Editing an antibody Fv against a stage 0 sporulation protein A homolog

The target was a stage 0 sporulation protein A homolog from Eubacteriales, possibly a single domain of it: MKRILIVDDSPDFLDALSYILKKHYEVTTAGGVAEAKAGLLTSAFDVICSDYYMADGTGLDLLEFCKQEKISVSFILMSATWEQHIVIEAKLYGAVFVEKTDSDLLSVIRENAD

The starting antibody Fv was: VH: QVQLVQSGAEVKKPGSSVKVSCKASGGSFIDSAISWVRQAPGQGLEWMGWIDANYGKTNYAQKFQGRVIITADESSNTAYMELNSLKSEDTAVYYCAKQNFYISSSDYGILLAAMEIWGQGTMVTVSS VL: DIVLTQTPLSLPVSLGDQASISCRSSQSVVDSYGENTLHWYLQKPGQSPKLLIYKASKRASGVPDRFSGSGSGTDFTLKISRVEAEDLGVYFCSQTSGSNTITFGAGTKLELK

Structure prediction before any mutation:
Amino acid sequence: MKRILIVDDSPDFLDALSYILKKHYEVTTAGGVAEAKAGLLTSAFDVICSDYYMADGTGLDLLEFCKQEKISVSFILMSATWEQHIVIEAKLYGAVFVEKTDSDLLSVIRENAD
Amino acid sequence: QVQLVQSGAEVKKPGSSVKVSCKASGGSFIDSAISWVRQAPGQGLEWMGWIDANYGKTNYAQKFQGRVIITADESSNTAYMELNSLKSEDTAVYYCAKQNFYISSSDYGILLAAMEIWGQGTMVTVSS
Amino acid sequence: DIVLTQTPLSLPVSLGDQASISCRSSQSVVDSYGENTLHWYLQKPGQSPKLLIYKASKRASGVPDRFSGSGSGTDFTLKISRVEAEDLGVYFCSQTSGSNTITFGAGTKLELK
């Protein structure tokens, strides 16, 4: 069973998304950048799906952390809004970008996990 | 390319029930909602209800509450709509439609996308 | 339930005309993410409905750029810049805002004069 880390500072978003994904995946949640970093140091994941803007940092901070720590994982950056700089940053670091308001979020997660 | 293929036309007597099937081919209902929409001859579209195909949660239009049962069988990739206590006014074409959904951060749940894929429709005729 | 009112109910045109169809909702169809959850469908004679525009202004895959949607909140418009024969049929607006119920407008029949 593939392992997914979901990072978002909205508890409601985390609960809803993890509930759906747990049917097919082993899901771990983190409420922010610091919690996600701690989880990444203690466990391996196949996919990380992270919100961009969080109270204690950004999804880019996590992507850079994965690169610095040589953590091999498929990385998805998600955002409630489309912003060109986020899309460019995702492409530069080999991450996939998806809007949270797009019906594609779940299919993007599955394509990168399977 | 997901396609929705519905069961064939039916002729029913008043007071009976009908069960229409909707099978996905070329893909699955995973992470999708299936809506049922009907159209009486010469009339507009009327939403009847939807089902979350993965978890079985349903929501019915108030007009059909108590008469409609929407189900899904994940193993056969098929959704069903059963309409009970048929009346002549239930004569219509019945469509299934597939909707993706997305996560709401403030609603504790899902929000439905547009009905992107529609079945071919099933004519149900109710006549005495 | 959210009531969607379409105007006009019938729209006679000549091929090449510009066409404009209005959909007004009884309350806001803006969801918790600020998106307008108002969608447009075309049903050609003898066919199932097909999605044209989603979230007020986004064209579905394969829909020509002569179709455009606009509006926000409660007032929405679908425009066809130059009507072609394949555009004839009935246009429906529909909403999927966060009440978990779905409603349709009564439809606008686009037909030749």
């Amino acid at each position: 069973m593939k392992r997914i880390l979901i990072v978002d500072d909205s508890p409601d978003f985390l609960d809803a998304l993890s509930y759906i994904l747990k049917k097919h995946y082993e899901v771990t949640t983190a409420g922010g950048v610091a919690e996600a970093k701690a989880g990444l140091l203690t466990s391996a994941f196949d996919v990380i799906c992270s919100d961009y803007y969080m109270a204690d940092g950004t999804g880019l901070d996590l992507l850079e952390f994965c690169k610095q720590e040589k953590i091999s994982v498929s990385f998805i950056l998600m955002s409630a809004t489309w912003e060109q700089h986020i899309v460019i940053e995702a492409k530069l670091y080999g991450a996939v970008f998806v809007e949270k308001t797009d019906s594609d979020l779940l299919s993007v997660i599955r394509e990168n996990a399977d | 390319q997901v396609q929705l293929v519905q069961s064939g036309a039916e002729v029913k007597k008043p007071g009976s029930s009908v069960k229409v099937s909707c099978k996905a081919s070329g893909g699955s209902f995973i992470d999708s909602a299936i809506s049922w929409v009907r159209q009486a001859p010469g009339q507009g579209l009327e939403w009847m209800g939807w089902i979350d195909a993965n978890y079985g949660k349903t929501n019915y239009a108030q007009k059909f509450q108590g008469r409609v049962i929407i189900t899904a069988d994940e193993s056969s990739n098929t959704a069903y709509m059963e309409l009970n206590s048929l009346k002549s006014e239930d004569t219509a074409v019945y469509y299934c439609a597939k909707q993706n959904f997305y996560i709401s951060s403030s609603d504790y749940g899902i929000l439905l996308a547009a009905m992107e894929i529609w079945g071919q429709g099933t004519m149900v005729t109710v006549s005495s | 339930d959210i009531v969607l009112t379409q105007t006009p109910l019938s729209l006679p045109v000549s091929l090449g005309d510009q066409a404009s169809i209005s959909c007004r909702s009884s309350q806001s169809v803006v969801d918790s993410y600020g998106e307008n959850t108002l969608h447009w469908y075309l049903q050609k004679p003898g066919q199932s409905p097909k999605l044209l525009i989603y979230k007020a202004s986004k064209r579905a895959s394969g829909v020509p750029d002569r179709f455009s949607g606009s509006g926000s909140g409660t007032d929405f418009t679908l425009k066809i810049s130059r009507v072609e024969a394949e555009d004839l049929g009935v246009y429906f607006c529909s909403q999927t805002s966060g009440s978990n119920t779905i409603t349709f407008g009564a439809g606008t029949k686009l037909e030749l004069k």

The site comprised target residues Asp12, Phe13, Ala16, Leu17, Tyr19, Ile20, Lys22, Lys23, His24, Leu106 and Arg110 in helices, with Ser10, Lys100, Thr101 and Ser103 in loops. Antibody residues are marked VH or VL and numbered sequentially along each chain. All structures, and all verdicts on whether binding rose, fell or held, came from computation rather than experiment. Each variant was built on, and compared with, the best design so far, called the reference. The first reference was the starting Fv, which could not be placed on the target with confidence.

The first variant, VH I30V in CDR-H1, left predicted binding about the same. Valine is one carbon shorter than isoleucine and keeps its branched, hydrophobic character. Neither version settled into a reliable position, so there were no contacts to compare, and the edit was set aside.

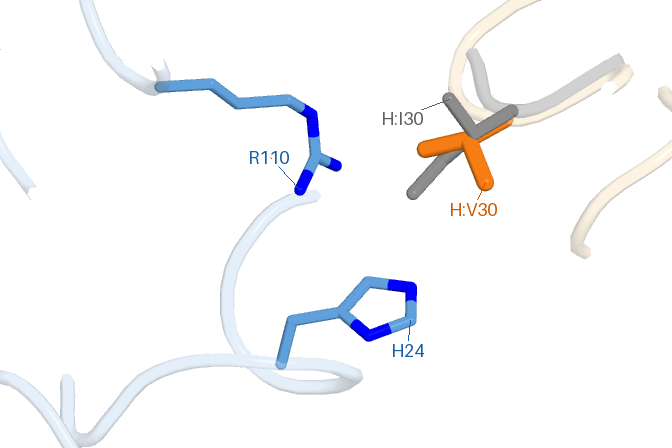
VH I30V with target His24 and Arg110, showing the old side chain in gray, the new one in orange and target residues in blue. Throughout, dashed lines are the polar contacts of just the one model drawn; a bond that most other predictions lack is treated as absent in the text.

VL V29L, in CDR-L1, gave a better predicted binder and became the reference. The Fv now had a defined position on the target, although VL Leu29 made no consistent contact with it. Any benefit was presumably indirect, perhaps through the packing of the loop.

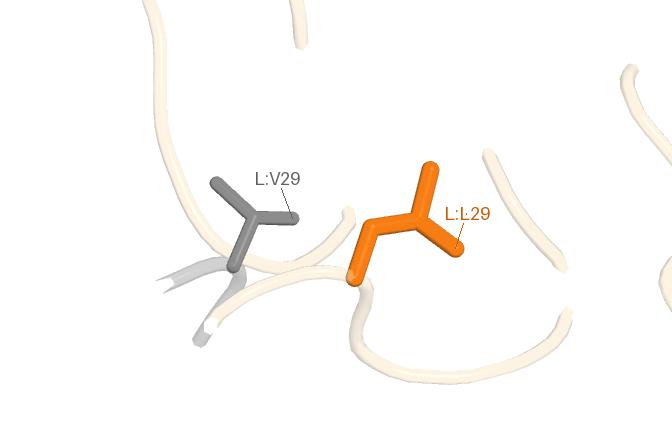
VL V29L, with no target residue near enough to draw.

Combining VH I30R, Y55F and Y102P made a far poorer predicted binder. In the reference, VH Ile30 lay against target His24 and Arg110. VH Tyr55, in CDR-H2, packed against target Tyr19 and Lys23 and hydrogen-bonded to the Tyr19 backbone, while VH Tyr102, in CDR-H3, only grazed target residues 101 to 103. The variant had no dependable placement. Arginine may have been repelled by target Arg110, phenylalanine lacks the hydrogen-bonding hydroxyl, and proline restricts the backbone, so any of the three could have contributed.

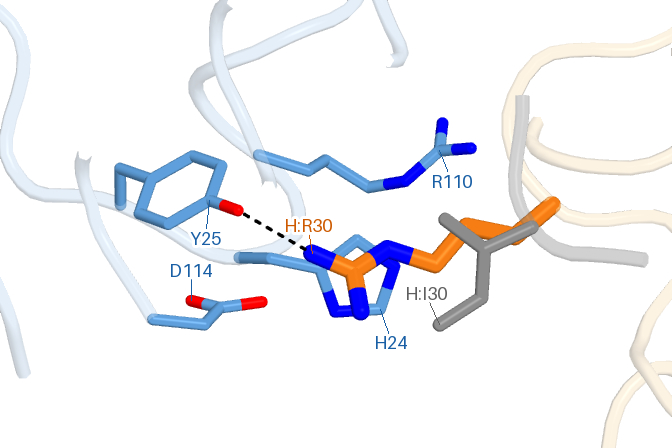
VH I30R with target His24, Tyr25, Arg110 and Asp114.

With VH I30L and Y55N, the Fv was again a much poorer predicted binder. It lost its defined position, leaving no new contacts to inspect. Leucine branches differently from isoleucine and may have fitted less well against target His24 and Arg110. Asparagine can hydrogen-bond, but lacks the reach and flat ring that VH Tyr55 offered target Tyr19 and Lys23. The two effects could not be separated.

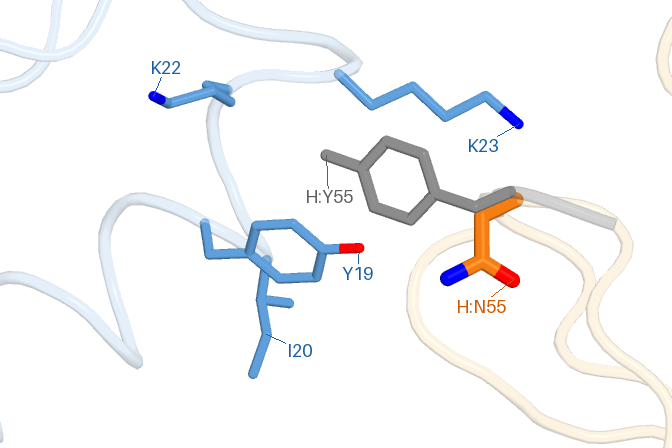
VH Y55N with target Tyr19, Ile20, Lys22 and Lys23.

VH I30V together with VH S104G produced a better predicted binder, and both edits were carried forward. VH Val30 kept the packing against target His24 and Arg110, and VH Gly104, in CDR-H3, brushed target Thr101 as the serine had. Glycine may have let the loop relax. I30V alone had made no difference, but that was in the starting Fv, so the gain could not be assigned firmly to S104G.

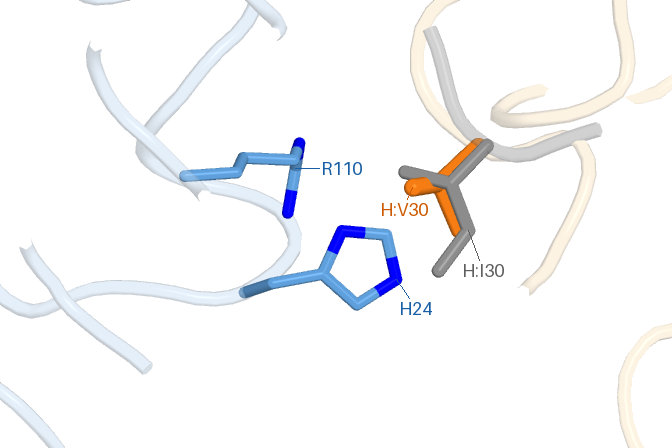
VH I30V with target His24 and Arg110.

The single CDR-L1 edit VL Y33N was a poorer predicted binder and was not kept. The tyrosine had no persistent contact with the target, and the asparagine only just reached target Thr101. So small a change in contacts did not explain the decline.

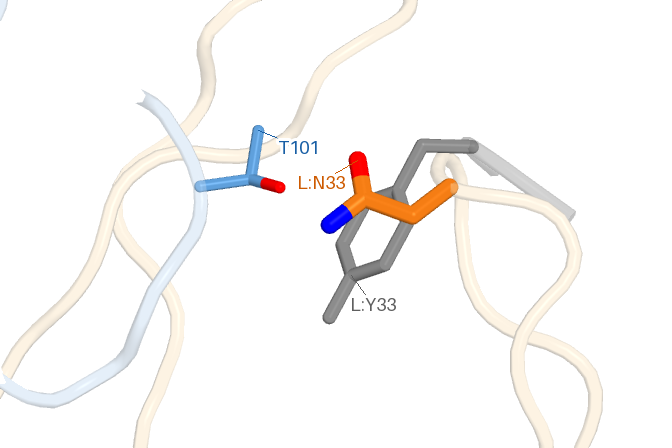
VL Y33N with target Thr101.

VH V30N and N54D together yielded a far poorer predicted binder. VH Val30 had rested against target His24 and Arg110, and VH Asn54, in CDR-H2, had a backbone hydrogen bond with target Lys23. The variant could no longer be placed reliably. A polar amide may have been a poor substitute for valine's nonpolar surface. Aspartate near a lysine looks attractive, but a backbone bond needs no side-chain charge, and here the pair of edits brought no benefit.

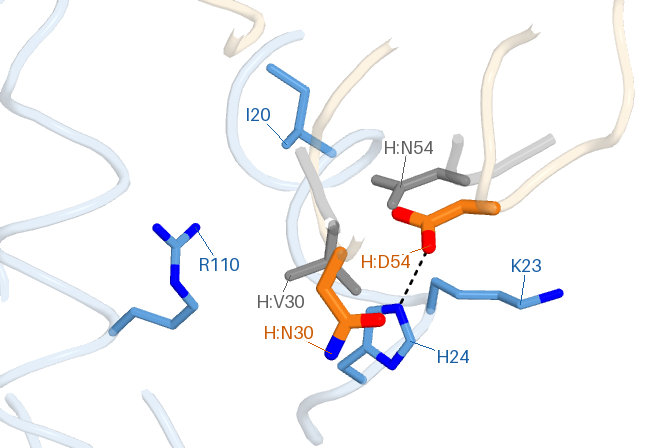
VH N54D and V30N with target Ile20, Lys23, His24 and Arg110.

Next came VH D31N and Y108F, a poorer predicted binder than the reference. VH Asp31, in CDR-H1, had formed a salt bridge with target Arg110 and packed against it, Ile20 and Leu106. The neutral asparagine retained only the Leu106 contact. In CDR-H3, VH Phe108 covered target Ser10, Asp12 and Phe13 just as the tyrosine had. The lost charge was therefore the likelier cause, though neither edit was tested alone.

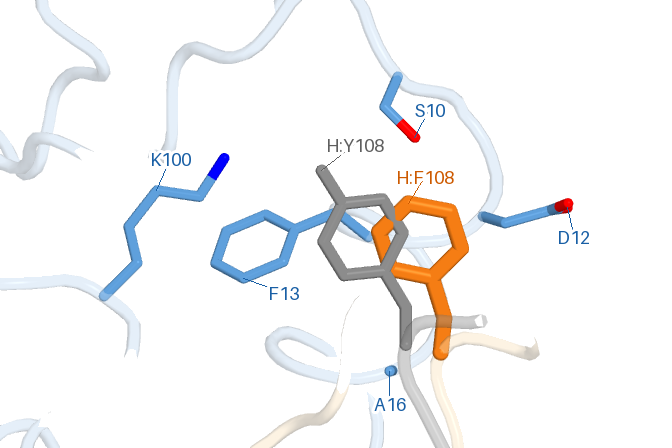
VH Y108F with target Ser10, Asp12, Phe13, Ala16 and Lys100.

Two CDR-H3 edits, VH Y102R and S105N, made a comparable predicted binder, so the reference stood. Where the tyrosine had made only glancing contact, VH Arg102 hydrogen-bonded to the backbone of target Thr101 and packed against Ser103. VH Asn105 gave up the serine's packing on target Thr101 and just reached Ser10. Elsewhere VH Phe101 met target Ile20, but VH Asp31 lost that residue, VH Tyr108 lost target Ser10 and Asp12, and VL Glu35 came close to the like-charged target Glu99. Gains and losses seemed to cancel.

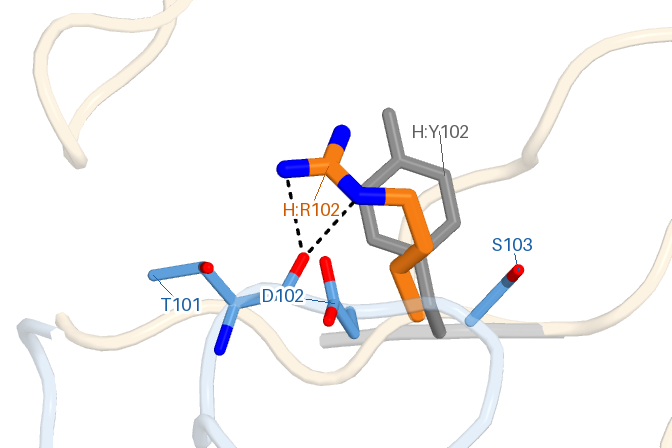
VH Y102R with target Thr101, Asp102 and Ser103.

The variant with VH I103Y and I110V, both in CDR-H3, was a far poorer predicted binder. VH Ile103 had sat on target Phe13, Ala16, Leu17 and Ile20, a hydrophobic helix face, with VH Ile110 alongside on target Tyr19 and Ile20. No trustworthy placement survived the edits. Tyrosine may have been too bulky and polar for that patch, or valine too short to cover its share.

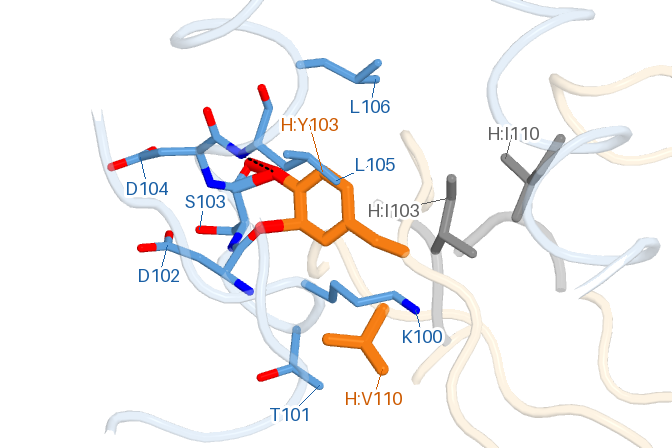
VH I103Y and I110V with target residues Lys100 through Leu106.

Pairing VH N100H with VH A113Q, also in CDR-H3, gave a poorer predicted binder. Both original residues had grazed target Ser103. The histidine packed against it more fully, while the glutamine remained marginal. VH Tyr55 gained a hydrogen bond to the backbone of target Lys23, but VH Val30 lost target His24 and VH Asp31 lost target Ile20. The larger side chains may have nudged the Fv and loosened the fit of CDR-H1.

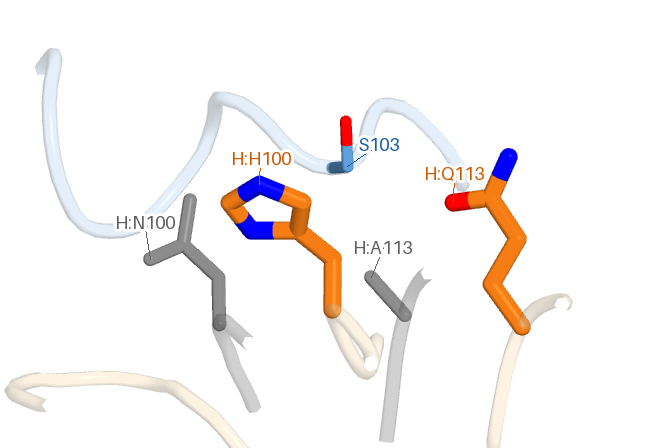
VH N100H and A113Q with target Ser103.

VH I34V, VH A114P and VL E35D jointly made a better predicted binder, which became the reference. These positions, in CDR-H1, CDR-H3 and CDR-L1 respectively, had no lasting target contact before or after. VH Tyr55 gained the bond to the target Lys23 backbone and VH Asp31 lost target Ile20, but both shifts had also occurred in the preceding variant, so they could not explain the gain by themselves. Proline may have steadied CDR-H3, though no edit was isolated.

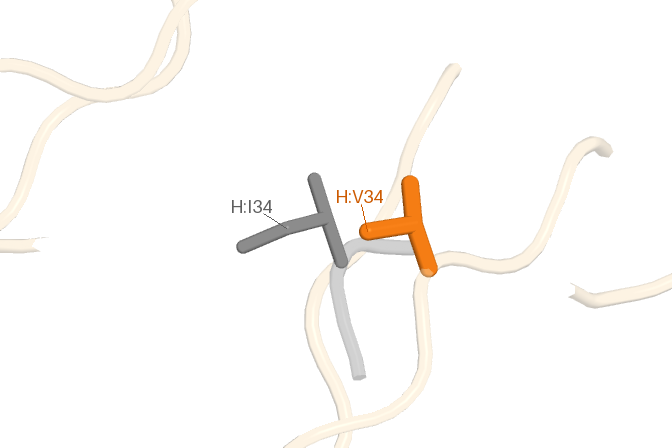
VH I34V, with no target residue within drawing range.

On its own, VH Y108R resulted in a far poorer predicted binder. In this reference the tyrosine packed against target Ser10, Asp12, Phe13 and Lys100 and hydrogen-bonded to Lys100. The arginine held none of these contacts, despite the acidic Asp12 nearby, and VH Ser105 also lost target Thr101. Since phenylalanine had preserved the packing at this position, the aromatic ring was probably what mattered most.

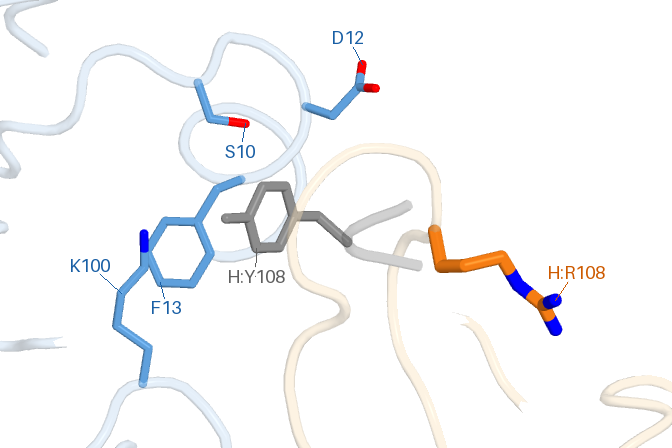
VH Y108R with target Ser10, Asp12, Phe13 and Lys100.

VH G109D in CDR-H3, combined with VL Y33N, was a better predicted binder, and both edits were kept. Neither position held a consistent target contact in either form, so the contacts offered no explanation. Y33N alone had been unfavorable in an earlier reference. Either G109D outweighed it or the intervening edits had changed its effect.

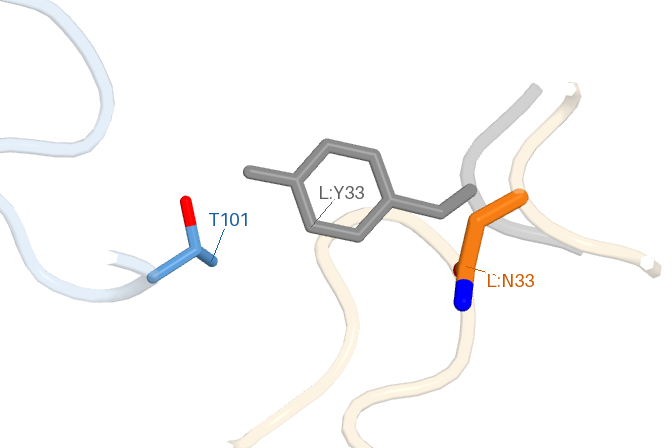
VL Y33N with target Thr101.

That variant was the best of the run, a far better predicted binder than the start, with a confidently modelled interface. It carried VH I30V, I34V, S104G, G109D and A114P, and VL V29L, Y33N and E35D.

Its sequence was: VH: QVQLVQSGAEVKKPGSSVKVSCKASGGSFVDSAVSWVRQAPGQGLEWMGWIDANYGKTNYAQKFQGRVIITADESSNTAYMELNSLKSEDTAVYYCAKQNFYIGSSDYDILLAPMEIWGQGTMVTVSS VL: DIVLTQTPLSLPVSLGDQASISCRSSQSLVDSNGDNTLHWYLQKPGQSPKLLIYKASKRASGVPDRFSGSGSGTDFTLKISRVEAEDLGVYFCSQTSGSNTITFGAGTKLELK

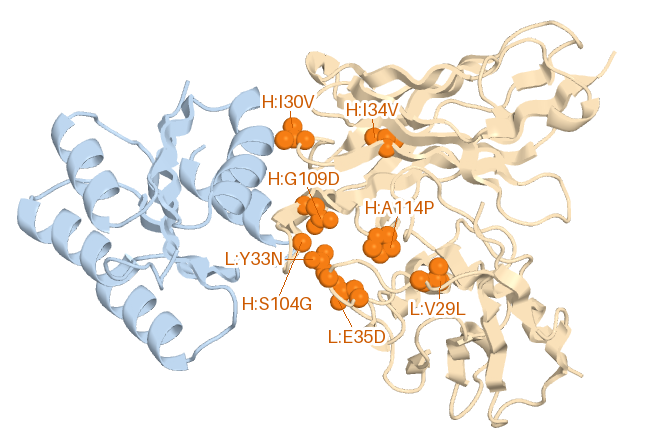
The whole final complex, with the target in pale blue, the Fv in pale orange and side chains that differ from the start as orange spheres.

The predictions favored an interface carried by VH. In CDR-H3, that meant isoleucines at 103 and 110 on the hydrophobic face from target Phe13 to Ile20, an aromatic ring at 108 over target Ser10, Asp12 and Phe13, and Ser105 against target Thr101. CDR-H1 did best with valine or isoleucine at 30, against target His24 and Arg110, and an acidic residue at 31 to pair with Arg110. In CDR-H2, Asn54 engaged target Lys23 and Tyr55 bonded to the backbone of target Tyr19 and Lys23, while framework VH Glu74 hydrogen-bonded to target His24.

The predictions argued most clearly against arginine at VH 108. They also disfavored, though only in combined edits, replacing VH Tyr55 or Asn54, neutralizing VH Asp31, putting arginine, leucine or asparagine at VH 30, resizing the two CDR-H3 isoleucines, or enlarging VH 100 and 113. What they favored was keeping the chemistry of the contact residues and adjusting the loop positions around them.